Sequence changes in a nanobody designed against a DUF6385 domain-containing protein

The starting design was a 116-residue nanobody (VHH), modelled with its three CDR loops and part of its framework against loops and strands of a DUF6385 domain-containing protein from Actinomycetes. All structures and binding effects here were computed, and experiments might show otherwise.

Target sequence: MLNSATTLVERRTVLTAEYGTHPYEAGWASEALFFVRTNGEHPELTITPQVSPDGIDWVDHGPSITLAASEELAKLGMTHFGTWIRLHLSGASADESATIFVHLALKG

Starting nanobody: EVQLVESGGGLVQPGRSLTLSCAASGFTVSNDWLGWYRQAPGKQRELVAAILGDKTRLADSVKGRFTISRDNAKNSIYLQMNSLRPEDTALYYCAAYVTSDDDSYWGQGTQVTVSS

The two are predicted to dock like this:
């Protein structure tokens, strides 16, 4: 087996606007799987994978997925990402907040 | 163990300046990603500034007013906050992605209150 890792990227993070998750340097890995879990009521969330050469400047890396308001868990896989990865989440607002956990599993 | 300890917060009048410090232990700040976040009560956490090597980024809301810097000898990063406004009121805390641990760490934060 090649290397693997699992980490909690966001722990009980409250969203009231668009949000980019804490950056993770994944240059050693060939594939990544994010999990987005909600706690409590939430609006529909749009989740977009993003990549960066430096953890600072970000561009989208593939199609978005949706976590419906009736769902509590979504997944998003990434390949060909190079180095820094994160998720961008939209759909929450001051009137309709979301509390999220983001887990990341990596394989090299 | 990795620790991040913020200091320098306080109550200041609008238009004044503050310098926040984040002292790191358990890793060296020179080659890892570090950033400053802020969060006001009932509001979402916002990345205010980030630094990796010689590259820095400021959030649009603070460009021209804030700067981020690193002092490798003190193993610390700083947030210089000029022309402070009431909307800058928040708990400010630093975060790091520590490459050797393949993990992220967060400080406990320092409160900045901008009020007349």
């Amino acid at each position: 087996m090649l290397n693997s890792a699992t980490t909690l990227v966001e722990r009980r993070t409250v969203l009231t606007a668009e949000y980019g998750t804490h950056p993770y340097e994944a240059g050693w890995a060939s594939e990544a799987l994010f999990f987005v879990r909600t706690n409590g009521e939430h609006p529909e969330l749009t989740i977009t994978p993003q990549v960066s050469p430096d953890g600072i400047d970000w561009v989208d890396h593939g199609p978005s997925i949706t976590l419906a308001a009736s769902e509590e868990l979504a997944k998003l896989g990434m390949t060909h990402f190079g180095t820094w990865i994160r998720l961008h989440l939209s759909g929450a607002s001051a009137d309709e907040s979301a509390t999220i956990f983001v887990h990341l599993a990596l394989k090299g | 163990e990795v620790q991040l300890v913020e200091s320098g917060g306080g109550l200041v009048q609008p238009g004044r300046s503050l310098t926040l410090s984040c002292a790191a232990s358990g890793f060296t700040v020179s080659n890892d990603w570090l950033g400053w976040y802020r969060q006001a009560p009932g509001k979402q956490r916002e990345l205010v500034a980030a630094i990796l090597g010689d590259k820095t980024r400021l959030a649009d809301s603070v460009k021209g007013r804030f700067t981020i810097s690193r002092d490798n000898a003190k193993n610390s990063i700083y947030l210089q906050m000029n022309s402070l406004r009431p909307e800058d009121t928040a708990l400010y805390y630093c975060a790091a992605y520590v490459t050797s641990d393949d993990d992220s760490y967060w400080g406990q934060g320092t409160q900045v209150t901008v009020s007349s």

Residues are numbered sequentially along each chain, not by an antibody scheme. Binder W33 in CDR1 lay against target H22, P23, G55 and W84, and binder Y97 in CDR3 against target Y24, E25 and W84. CDR2 covered the target's acidic D54–D57 loop. Binder Y37, S104 and W106 gathered around target H22, while framework residues Q44 and R45 engaged the target between E10 and Y19. Each candidate was made from the best design so far, called the parent sequence.

The first change was A95N in CDR3, and predicted binding worsened greatly. Binder A95 had only grazed target H22, and with asparagine no reliable pose was obtained. The position may have little room for a larger polar group.

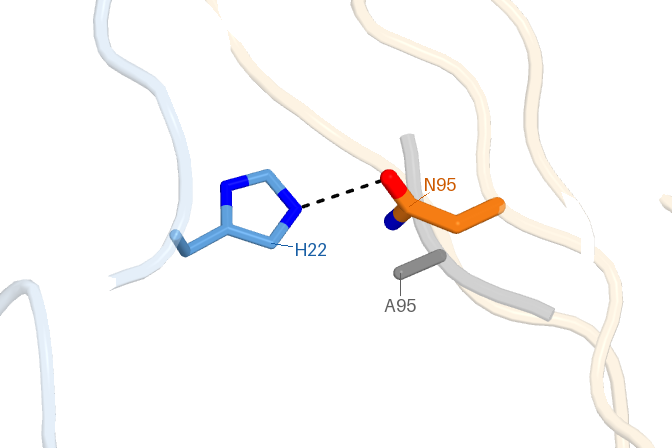
A95N near target H22, with the old side chain in gray, the new one in orange and target residues in blue. These views use one predicted model apiece and draw its polar contacts as dashes; the text follows the consensus of the predictions, so the two can differ.

Relative to the parent sequence, Y97H made the nanobody a much better predicted binder, and it was kept. Like tyrosine, histidine lay against target Y24, E25 and W84 and hydrogen-bonded to the E25 backbone. The unchanged contacts did not explain the gain, although the smaller ring may have fitted more easily.

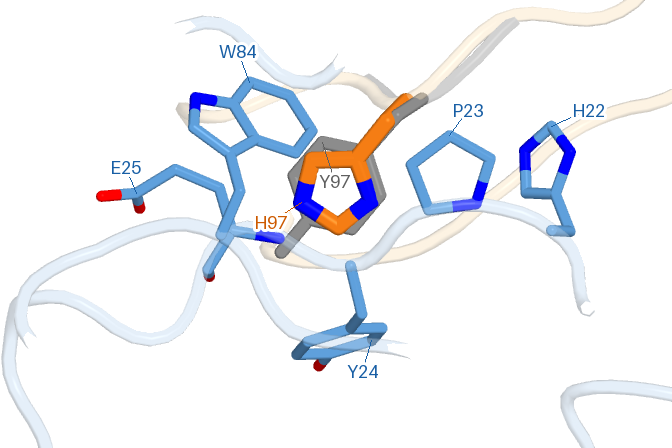
Y97H with target Y24, E25 and W84.

Applied to the new parent, H97W was predicted to disfavor binding. Tryptophan reached the same target residues but lacked the bond to the E25 backbone. Binder D102 also lost its hydrogen bonding to target Y24, and binder L52 its contact with target W84, suggesting that the bulky ring disturbed its surroundings.

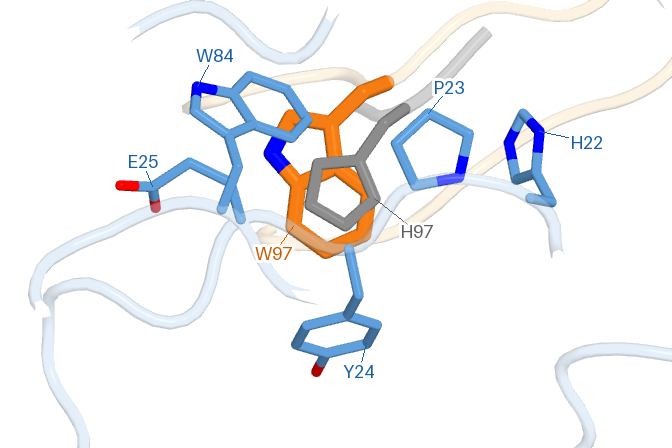
H97W beside target Y24, E25 and W84.

The next candidate combined L52V and S104T, and modelled binding worsened. Binder residue 52 exchanged target D54 and W84 for I56, while threonine rested on target H22 without serine's hydrogen bond. A bond from binder Y37 to H22 also disappeared. Either change could have been responsible.

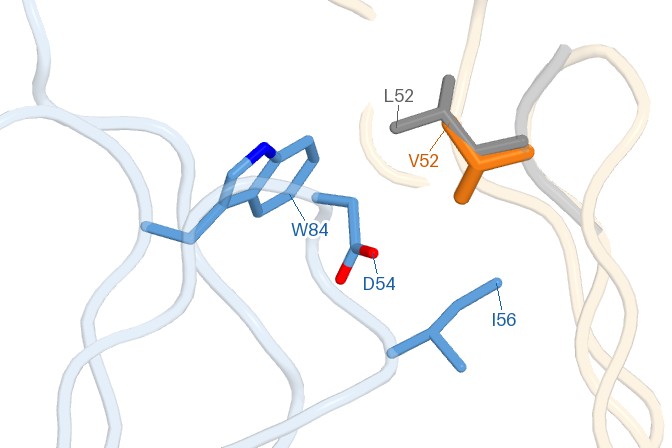
L52V with target D54, I56 and W84.

Compared with the parent sequence, H97F gave an equivalent predicted binder, so histidine stayed. Phenylalanine kept the packing against target Y24, E25 and W84, but its ring cannot hydrogen-bond to the E25 backbone. That bond therefore appeared dispensable when a compact ring filled the site.

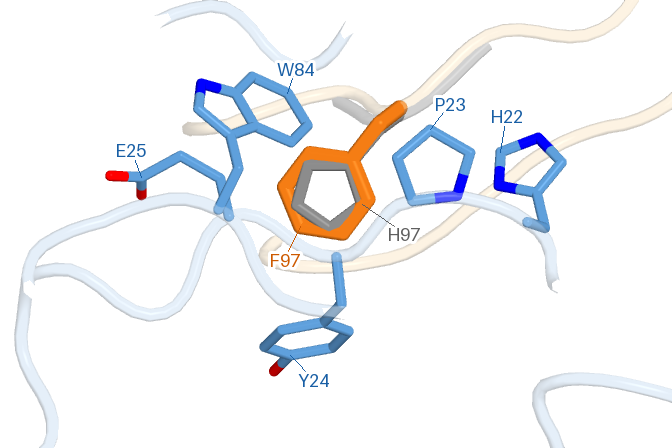
H97F among target Y24, E25 and W84.

Introduced into CDR2, L52K was computed to be binding-neutral and was not retained. Lysine still touched target W84 and met I56 in place of D54, with some contacts shifting elsewhere. Its long aliphatic stem may have substituted for leucine, and it formed no salt bridge with the acidic loop.

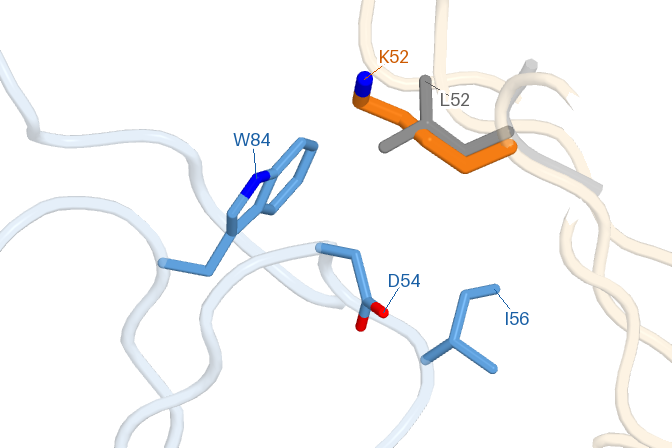
L52K beside target D54, I56 and W84.

With A50I, also in CDR2, predicted binding worsened. Isoleucine pressed against target I56, which alanine had scarcely reached, but binder L52 lost contact with target W84. The added bulk may have displaced neighboring packing.

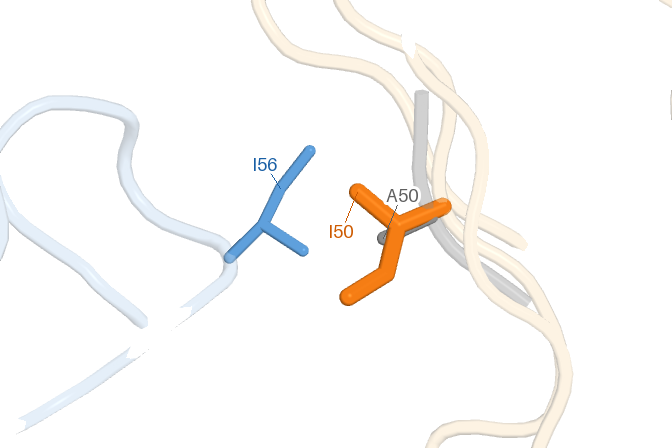
A50I next to target I56.

Relative to the parent sequence, A50V with K55F made a much poorer predicted binder. Both new side chains lay against target I56, but the salt bridges from binder K55 to target D54 and D57 were gone. Losing this charge pairing was a plausible cause, although neither change was tested alone.

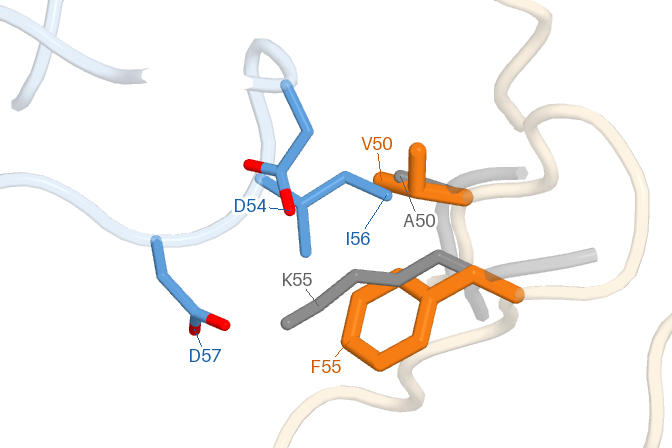
K55F and A50V with target D54, I56 and D57.

Applied together, I51M and H97F strongly favored modelled binding, and both were carried forward. Phenylalanine again met target Y24, E25 and W84 without the backbone bond. Because H97F alone had been neutral in the same parent, the gain pointed to I51M, by itself or in combination with F97. The contacts offered no explanation, since methionine, like isoleucine, only brushed target I56.

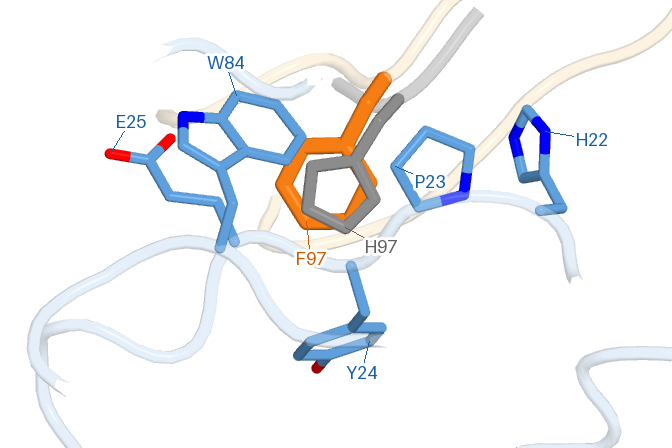
H97F with target H22, P23, Y24, E25 and W84.

The following change was W33Y in CDR1, and predicted binding worsened sharply. Tyrosine kept contact with target P23, G55 and W84 and added I56, but lost H22 and the hydrogen bond to the G55 backbone. Tryptophan's broad indole, with its NH donor, apparently served both purposes in a way the phenol could not.

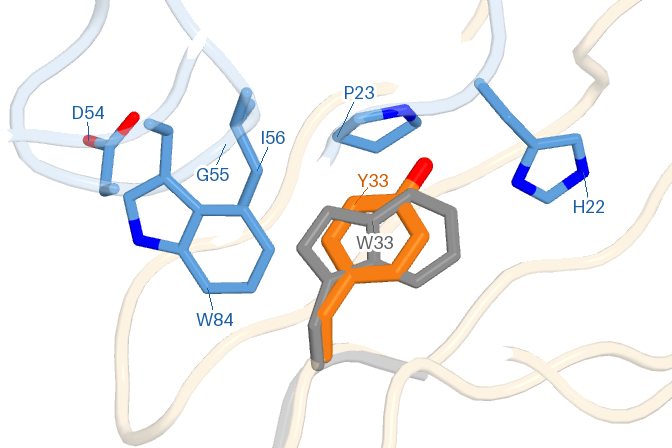
W33Y among target H22, P23, G55, I56 and W84.

Compared with the parent sequence, S104G gave a poorer predicted binder. Glycine removed the hydroxyl that had bonded to target H22, and binder Y37 also lost its hold on that histidine. New hydrogen bonds from binder Q44, R45 and D103 to the target evidently did not compensate.

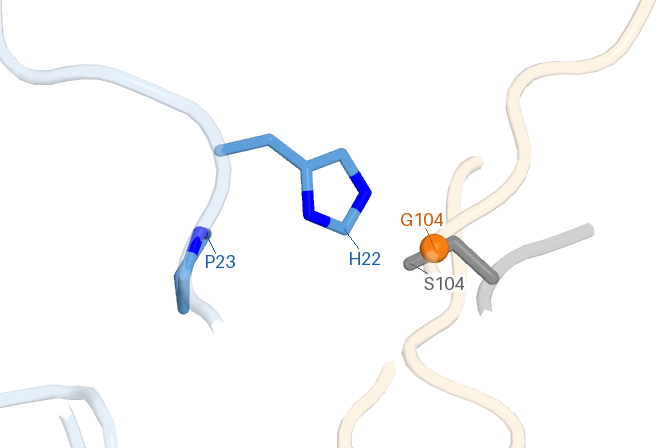
S104G near target H22 and P23.

Introduced as a pair, A50S and R57Q were binding-neutral in the model and were not kept. Serine, like alanine, hardly reached target I56. Glutamine preserved arginine's packing against I56 and replaced the salt bridge to target D57 with a hydrogen bond, so an uncharged polar partner may have sufficed.

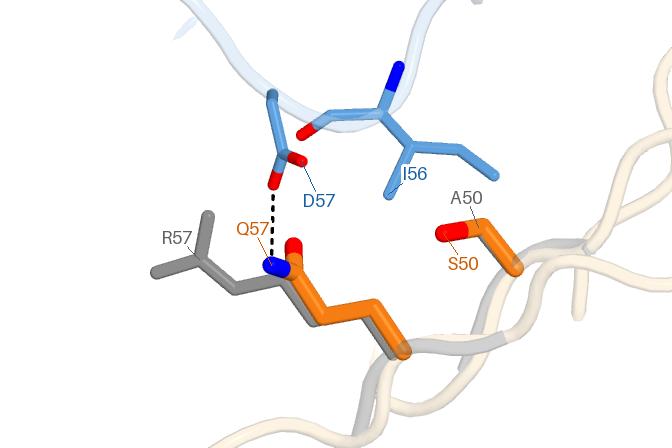
R57Q and A50S with target I56 and D57.

Another candidate paired R57M with T99Q, and computed binding worsened. Methionine still lay against target I56 but offered D57 no polar partner, while binder residue 99 remained at the margin of target E25. The lost pairing with D57 seemed the likelier cause, but the changes were not separated.

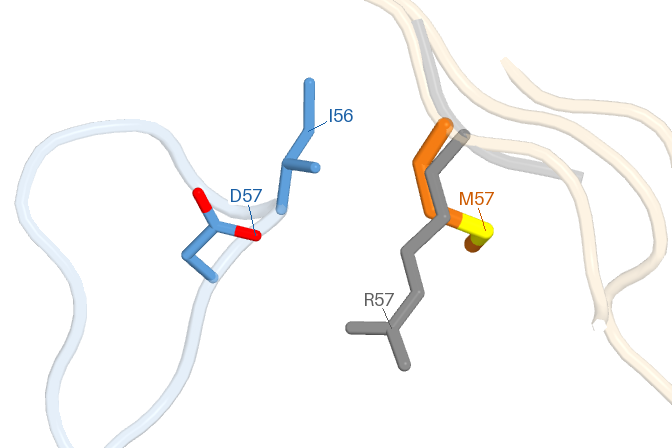
R57M beside target I56 and D57.

Relative to the parent sequence, A95Y with F97N made a far poorer predicted binder. Both new residues hydrogen-bonded to the backbone of target P23, and tyrosine lay against H22, but residue 97 no longer reached target Y24 or E25. Binder W33 lost its packing on H22, Y37 its bond to H22, and R45 its bond to target Y19. Crowding at 95 and removal of the ring at 97 could both have contributed.

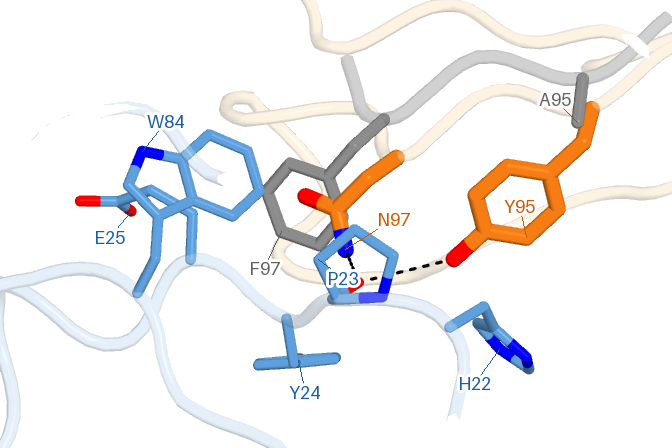
F97N and A95Y with target H22, P23, Y24, E25 and W84.

Applied to the parent sequence, L52D was predicted to disfavor binding strongly. Aspartate kept leucine's contact with target D54 and added I56. It thereby placed a negative charge against an already acidic loop, making repulsion a likely explanation, consistent with the earlier tolerance of lysine.

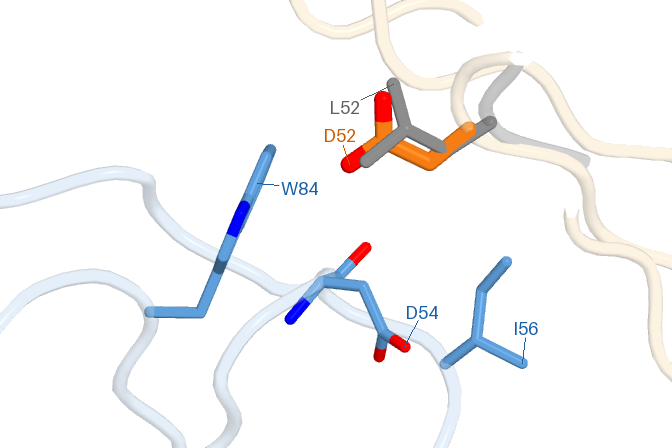
L52D near target D54, I56 and W84.

With F97Y, which restored the starting residue, predicted binding worsened. Tyrosine kept the ring contacts and regained the bond to the target E25 backbone. However, binder D102 lost its hydrogen bonds to target Y24 and W28 and sat close to the similarly charged E25. As with tryptophan, a side chain larger than histidine or phenylalanine may have unsettled CDR3.

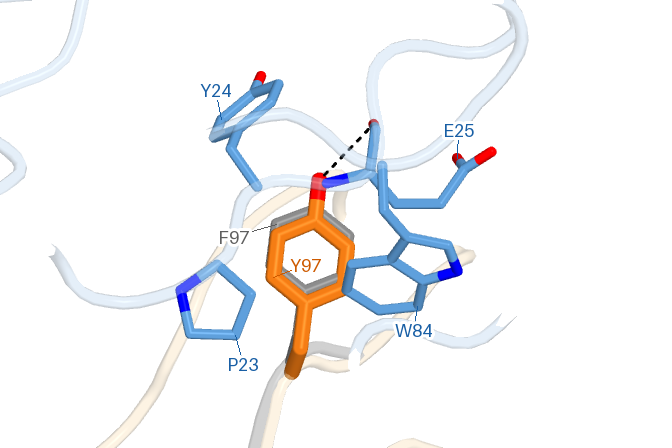
F97Y beside target Y24, E25 and W84.

Compared with the parent sequence, W33R produced a poorer modelled binder. Arginine retained contact with target P23, G55 and W84 and the bond to the G55 backbone, but lost H22. Keeping that bond may explain why the penalty was smaller than for tyrosine, while both replacements suggested that packing on H22 mattered.

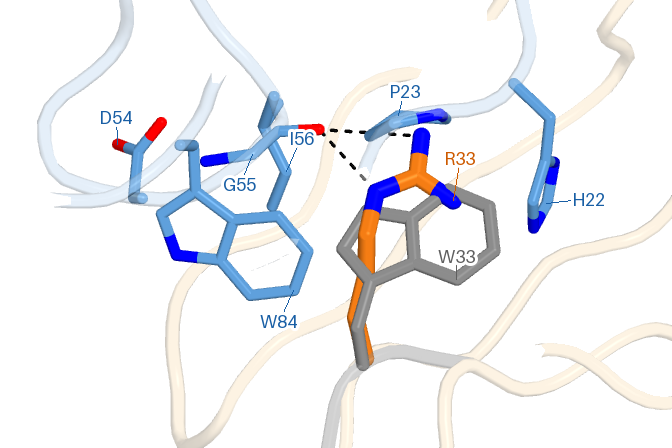
W33R among target H22, P23, G55 and W84.

Introduced into CDR3, D102R favored predicted binding and was kept. Aspartate had packed against and hydrogen-bonded to target Y24 and W28. Arginine lay against W28 and bonded to Y24 through its own backbone, while binder D103 gained a bond to target T7. A positive side chain may better suit a site with an aromatic face and the acidic target E25 nearby, although no salt bridge was modelled.

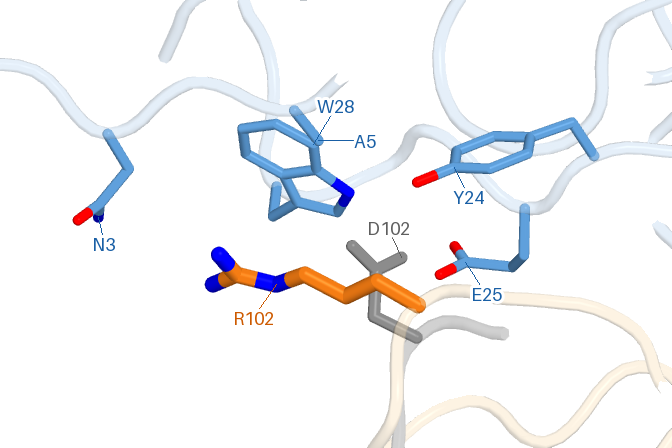
D102R with target Y24, E25 and W28.

The best design overall carried I51M, Y97F and D102R. It was predicted to bind far better than the starting nanobody, and its interface was modelled with confidence.

Final nanobody: EVQLVESGGGLVQPGRSLTLSCAASGFTVSNDWLGWYRQAPGKQRELVAAMLGDKTRLADSVKGRFTISRDNAKNSIYLQMNSLRPEDTALYYCAAFVTSDRDSYWGQGTQVTVSS

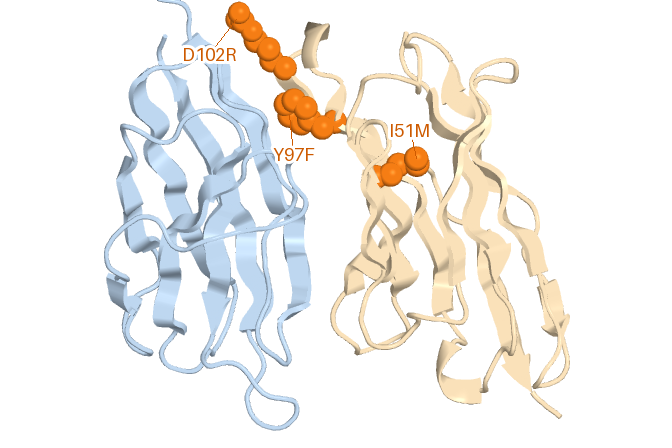
The whole final complex, with the target in pale blue, the binder in pale orange and side chains that differ from the start as orange spheres.

The predictions favored a binder that placed rings against the target's H22–E25 loop and W84. Tryptophan was preferred at binder position 33, where it both reached target H22 and bonded to the G55 backbone. Position 97 suited a compact ring, phenylalanine or histidine, over tyrosine or tryptophan. Binder Y37 and S104 supplied hydrogen bonds to target H22, and arginine was preferred to aspartate at 102, beside target W28. Binder Q44, R45 and W106 also carried part of the interface but, like Y37, were never varied.

Opposite the acidic D54–D57 loop, the favored designs had lysine at binder position 55, a polar partner for target D57 such as arginine or glutamine at 57, and leucine or lysine at 52. Methionine at 51 was favored alongside F97, for reasons the contacts did not reveal. The predictions argued against negative charge at 52, bulky residues at 50, enlarging the alanine at 95, and changes that loosened the contacts around target H22.